Client: The target is an ArsR family transcriptional regulator from Desulfovibrionaceae.

Its sequence is: MHLMEQLAERLKGLSDPTRLRLLALLDCGELCICDLMEALSLPQSKVSRHMSFLKKSGWVTSHRKGKWVYYTLADPDDQLQVAILTTLREYLPNLAVGAEDHERLKQYLKIKNADSCG

The starting minibinder is: NESPFEKARRYVEEKYGSGDPSERNYALQQVQYYEDYVSIDEAMEIYDLMERFDEEEEERRRRRNQ

This is the structural model for those sequences.
Amino acid sequence: MHLMEQLAERLKGLSDPTRLRLLALLDCGELCICDLMEALSLPQSKVSRHMSFLKKSGWVTSHRKGKWVYYTLADPDDQLQVAILTTLREYLPNLAVGAEDHERLKQYLKIKNADSCG
Amino acid sequence: NESPFEKARRYVEEKYGSGDPSERNYALQQVQYYEDYVSIDEAMEIYDLMERFDEEEEERRRRRNQ
């Protein structure tokens, strides 16, 4: 794969408002699919699609704990990815939509039972 | 004989499409497993199918609520 094409494909992972919102939420740490669904008010299939895109683009990783999948930000593997992720993690929380997403997540986590997504 | 893509697609058609919550969750687990073995385009096609089933289920919900 040509390096310029590889970079373009990685950047496509970020070229969507929903995926940027998901990245901002993962700055808080490990989250499961249900957490993301509640924070964004999106159905499971849409969240799973976006997370798959982010994972294949190199921005998130996943792992299974029991029957649920959990997501974290990927460890960046080059200087450009480090710079992009650092900038996004500093900038995105200052946007109103990002703050609203975090507040919904925070409220959900307070009332979440152990039987939901985990 | 089925490729990872064909397996994932079949799980979506047969179990995710059934509408049963337990079968839908199982299908999603299989899709998440097999997505590591397919191209990004193939993965997006699988999720397109899942979203189509979600749209059908939402339409059925709206009709029941009328």

Consultant: Every structure and outcome here is a computed prediction, not a measurement.

Client: What happens with I40->L and R61->E together, both in the binder's third helix?

Consultant: This design comes out ahead in the prediction and becomes the current lead, carrying both replacements forward. L40 rests against the target's F53 and K56, as I40 did, and position 61 has no lasting target contact before or after. The binder's Q29 and Q32 lose hydrogen bonds to the target's K67 backbone and Y71, respectively. Leucine may fit its patch better, but the contacts don't explain the gain, and neither replacement can be credited alone.

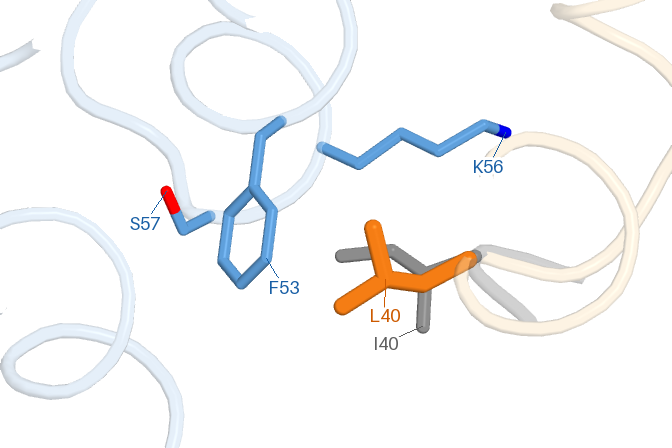
The binder's I40->L, with the old side chain in gray, the new one in orange, and target residues F53, K56 and S57 in blue. Throughout, dashed lines are the polar contacts of just the one model drawn; a bond that most other predictions lack is treated as absent in the text.

Client: What about D48->H, in the same helix?

Consultant: It falls far behind the current lead in the prediction. D48 forms a salt bridge with the target's R49, and with H48 the binder has no reliable placement. Histidine is bulkier and mostly neutral, so it probably cannot stand in for a carboxylate next to arginine.

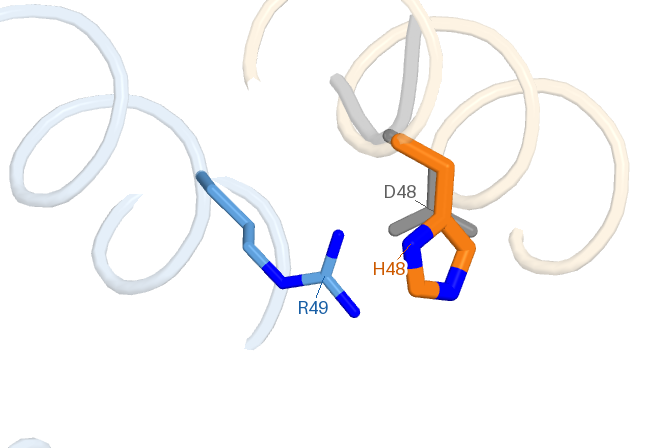
D48->H overlaid on the earlier pose, beside target R49.

Client: And E35->K, in the second helix?

Consultant: The prediction puts it far behind. E35 hydrogen-bonds to the target's S52, forms a salt bridge with K55, and bonds to K56 through its backbone. With K35, no dependable complex emerges. Placing a positive charge beside the target's lysines likely turns attraction into repulsion.

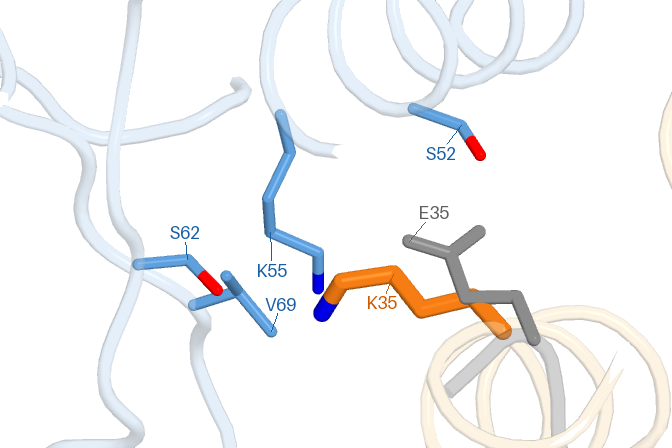
E35->K overlaid on the earlier pose, with target S52, K55, S62 and V69.

Client: How does M44->K, in the third helix, fare?

Consultant: It comes out behind. M44 lies against the target's R49 and F53 and makes a backbone hydrogen bond to R49, whereas K44 keeps only F53. The binder shifts: its L40 reaches target E9, K12 and S57, its L28 leaves target Q44, and its E35 and D36 lose their salt bridges to target K55. Lysine's long stem may partly mimic methionine, while its charge sits poorly near arginine.

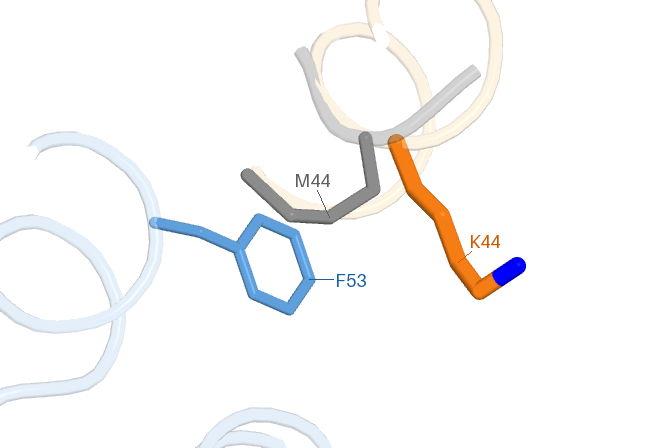
M44->K beside target F53, with the old binder overlaid on the new pose.

Client: Suppose L40->M is combined with Y47->V, also in the third helix?

Consultant: That design lands far behind in the prediction. M40 keeps the target's F53 and K56. Y47 spreads across target S48, R49 and S52, but V47 reaches only R49, and the binder's M44 loses its packing there. New contacts, from binder N25 to target K67 and W68 and from binder L28 to target I33, do not compensate. The missing ring is the likelier cause, though this design cannot separate the replacements.

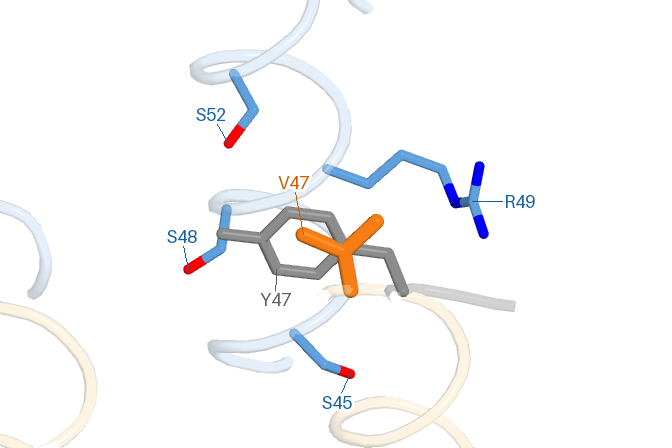
Y47->V with target S45, S48, R49 and S52.

Client: What does Y47->N do alone?

Consultant: It comes out far behind the current lead, and the binder can no longer be placed with confidence. Asparagine offers hydrogen bonds but is probably too short to cover the target's S48, R49 and S52 as tyrosine's broad ring does.

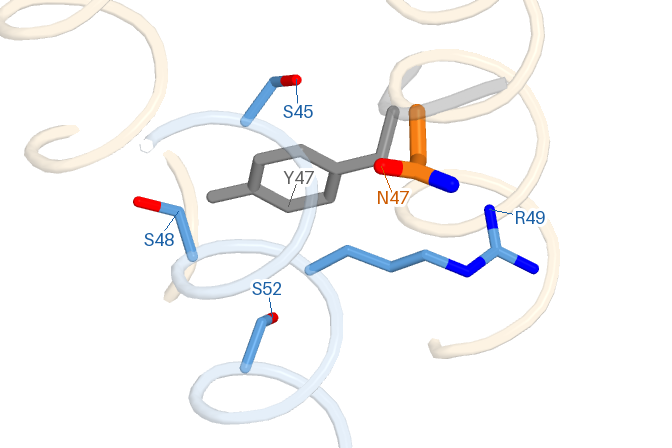
Y47->N overlaid on the earlier pose, with target S45, S48, R49 and S52.

Client: How about M44->A with Y47->E?

Consultant: The pair finishes far behind, with no trustworthy binding arrangement predicted. Both original side chains lean on the target's R49, and M44 also covers target F53. Glutamate could in principle pair with arginine, but that apparently cannot offset the lost packing. Each replacement's share is unknown.

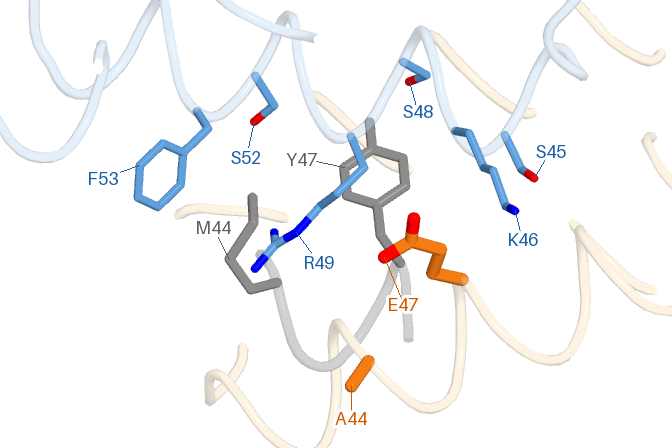
Y47->E and M44->A with target S45, K46, S48, R49, S52 and F53.

Client: And E35->A with Y47->L?

Consultant: In the prediction this falls far behind, and the binder's position is uncertain. Alanine cannot make E35's side-chain bonds to target S52 and K55, while leucine, though hydrophobic, lacks Y47's flat face and reach. Either loss could be responsible, or both.

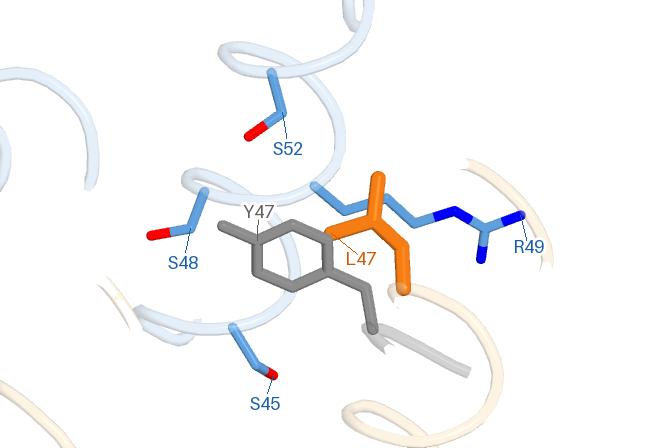
Y47->L with target S45, S48, R49 and S52.

Client: What comes of M44->V?

Consultant: It ends up far behind the current lead, without a convincing modelled complex. Valine is short, branches close to the backbone and is less favorable in helices. It probably cannot span the target's R49 and F53 as methionine does, which suggests hydrophobicity alone is insufficient.

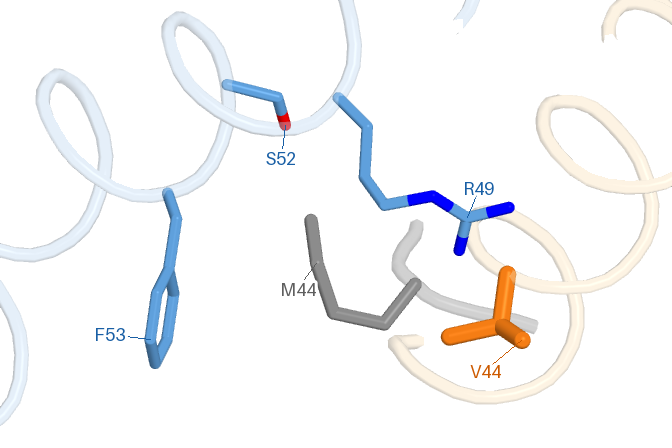
M44->V with target R49, S52 and F53.

Client: What about L40->Y together with D48->Q?

Consultant: The prediction leaves that design far behind. Y40 gives up the target's F53 and K56 to lie against E9 and hydrogen-bond to its backbone. Q48 loses the salt bridge to target R49 and finds no steady partner. Binder D36 loses its bridge to target K55 and binder M44 its packing with R49, although binder L28 gains target S48. Extra bulk at 40 and lost charge at 48 are both plausible causes.

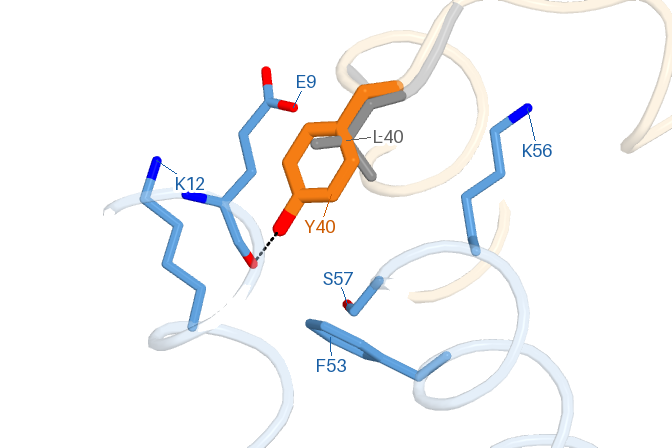
L40->Y with target E9, K12, F53, K56 and S57, the old binder overlaid on the new pose.

Client: How does N25->Q, in the second helix, do?

Consultant: It comes out ahead in the prediction and joins the current lead. N25 has no persistent contact in the previous lead, while Q25 just grazes the target's Q44 and W68. The extra methylene may bring the same amide within reach, though such light contact is only a partial explanation.

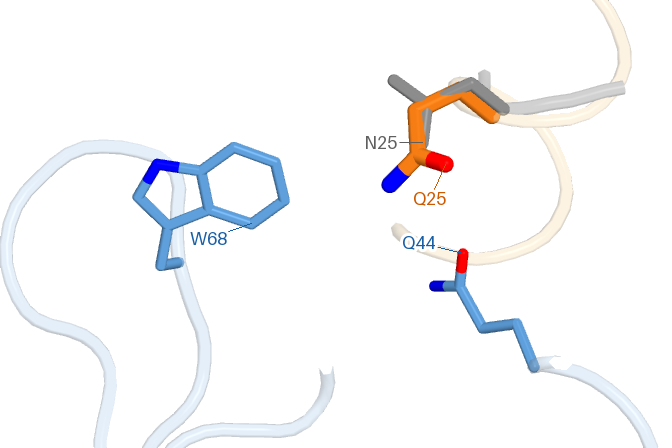
N25->Q with target Q44 and W68.

Client: And Q29->K, one helical turn along?

Consultant: That drops far behind the current lead. Q29 only brushes the target's R64 and K67, yet with K29 the binder has no reliable placement. Repulsion from those positive residues is conceivable, but the faint contacts don't establish why the drop is so large.

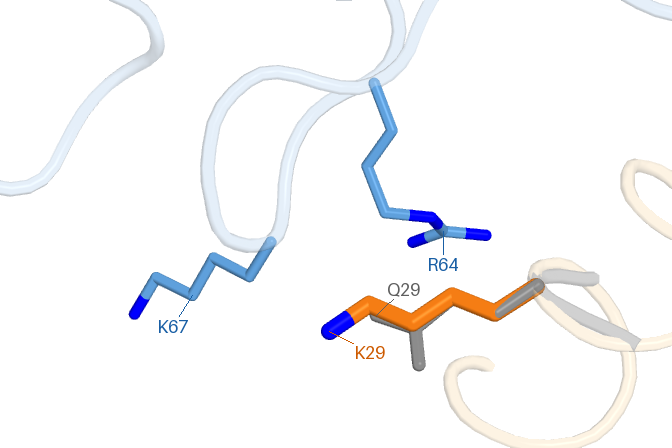
Q29->K overlaid on the earlier pose, with target R64 and K67.

Client: What happens with L28->E, next door?

Consultant: It comes out far behind, and the prediction settles on no clear complex. L28 sits against the target's Q44. Glutamate presumably pays a price for shedding water there, since glutamine offers no opposite charge in return.

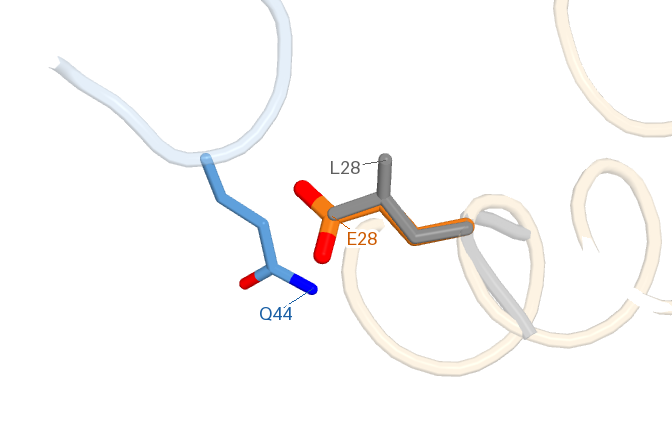
L28->E overlaid on the earlier pose, beside target Q44.

Client: And L28->F?

Consultant: This one moves ahead in the prediction, so the current lead now carries F28. Phenylalanine keeps the contact with the target's Q44 and extends to S45. A broader nonpolar face seems to cover this part of the target helix better, even though the residues beneath it are polar.

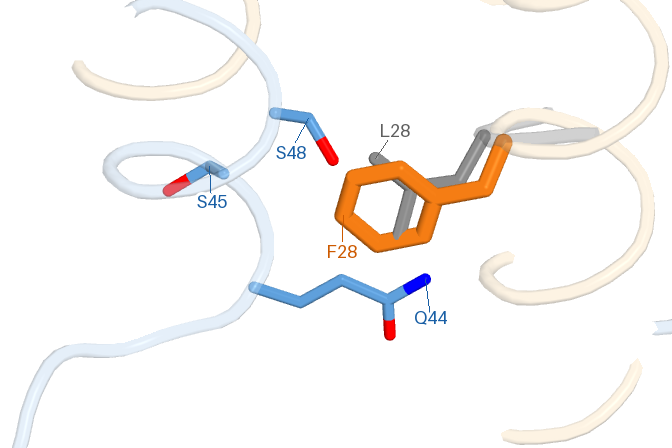
L28->F with target Q44, S45 and S48.

Client: What does E35->Q do?

Consultant: It comes out about level, and the current lead keeps E35. Q35 retains the hydrogen bond to the target's S52 and the backbone bond to K56, but loses the salt bridge to K55. Set beside E35->K, this suggests the negative charge is dispensable when a neutral side chain of similar shape preserves the hydrogen bonding.

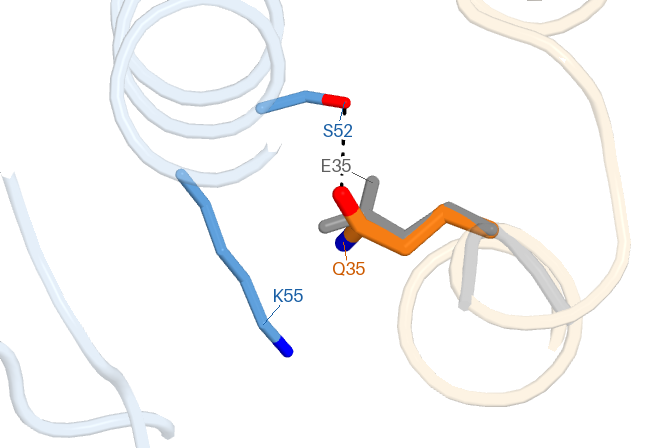
E35->Q with target S52 and K55.

Client: How about Y47->G?

Consultant: The prediction places it far behind. Glycine only skims the target's R49, where tyrosine covers S48, R49 and S52. Binder F28 trades target S45 for I33 and S48, binder Q25 bonds to the target's K67 backbone, and binder A43 loses target K56. Removing the ring likely leaves a gap, and glycine may also loosen the helix.

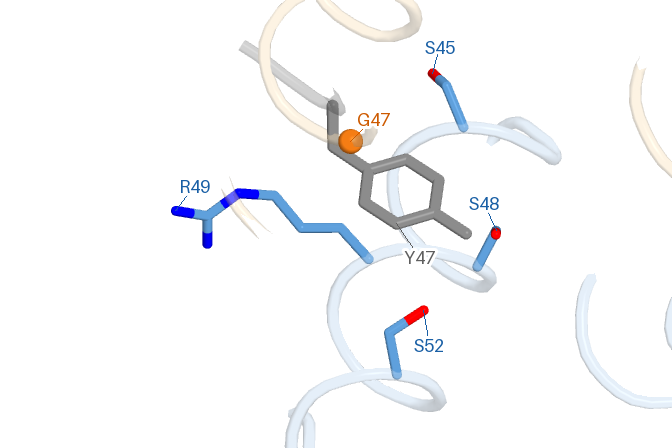
Y47->G with target S45, S48, R49 and S52.

Client: What about V38->G, in the loop before the third helix, with A43->G inside that helix?

Consultant: Together they fall far behind, leaving the modelled binding mode unresolved. Both original residues engage the target's K56, V38 through a backbone hydrogen bond and A43 through packing. Glycine could still make the backbone bond, so added flexibility or the lost methyl at 43 may be responsible. Neither replacement is isolated.

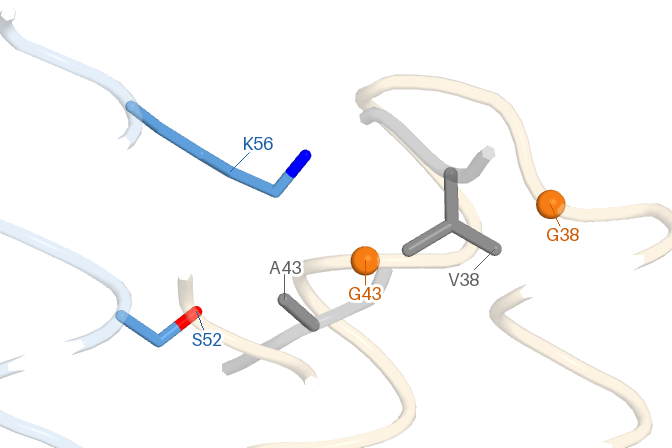
A43->G and V38->G overlaid on the earlier pose, with target S52 and K56.

Client: And Q29->K, now on the lead containing F28?

Consultant: Here it runs about even in the prediction, and the current lead keeps Q29. Glutamine lightly touches the target's K67, while K29 lies along R64. The same replacement fell far behind with L28 present, so simple charge repulsion cannot account for both results. F28 may help the binder tolerate it, but the contacts don't show how.

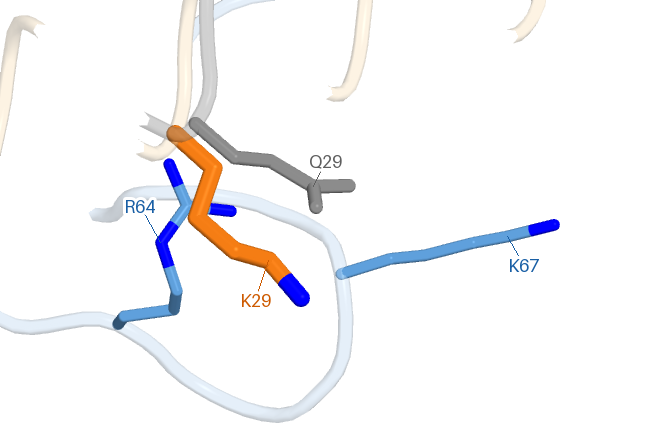
Q29->K with target R64 and K67.

Client: Which design is best overall?

Consultant: The one carrying N25->Q, L28->F, I40->L and R61->E. It comes out far ahead of the start in the prediction, with a confidently modelled interface.

Its sequence is: NESPFEKARRYVEEKYGSGDPSERQYAFQQVQYYEDYVSLDEAMEIYDLMERFDEEEEERERRRNQ

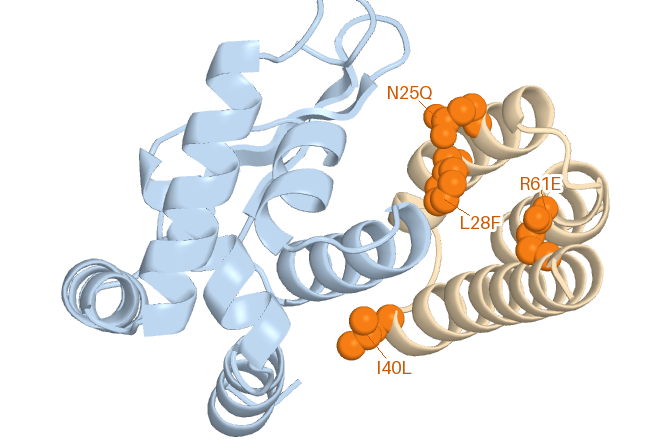
The whole final complex, with the target in pale blue, the binder in pale orange and the side chains that differ from the start as orange spheres.

Client: So what does this target want from a binder?

Consultant: The predictions favor close packing along the target's helix from Q44 to K56. On the binder, that means an aromatic F28 over target Q44 and S45, tyrosine at 47 across S48, R49 and S52, a long, uncharged M44 against R49 and F53, and an aliphatic residue such as L40 beside F53 and K56. Binder V38 and A43 also engage K56.

They also favor acidic partners for the target's positive residues. Binder D48 pairs with target R49, while binder E51 pairs with K46 and R49 and binder D36 with K55, though E51 and D36 are never varied. Position 35 accepts glutamate or glutamine, either bonding to target S52, and glutamine at 25 hydrogen-bonds to target Q44 in the final model.

The predictions argue against smaller or nonaromatic residues at 47, valine or lysine at 44, lysine at 35, glutamate at 28, losing the acid at 48, and glycines at 38 and 43 together. Lysine at 29 brings no predicted gain, and its cost appears to depend on the rest of the binder.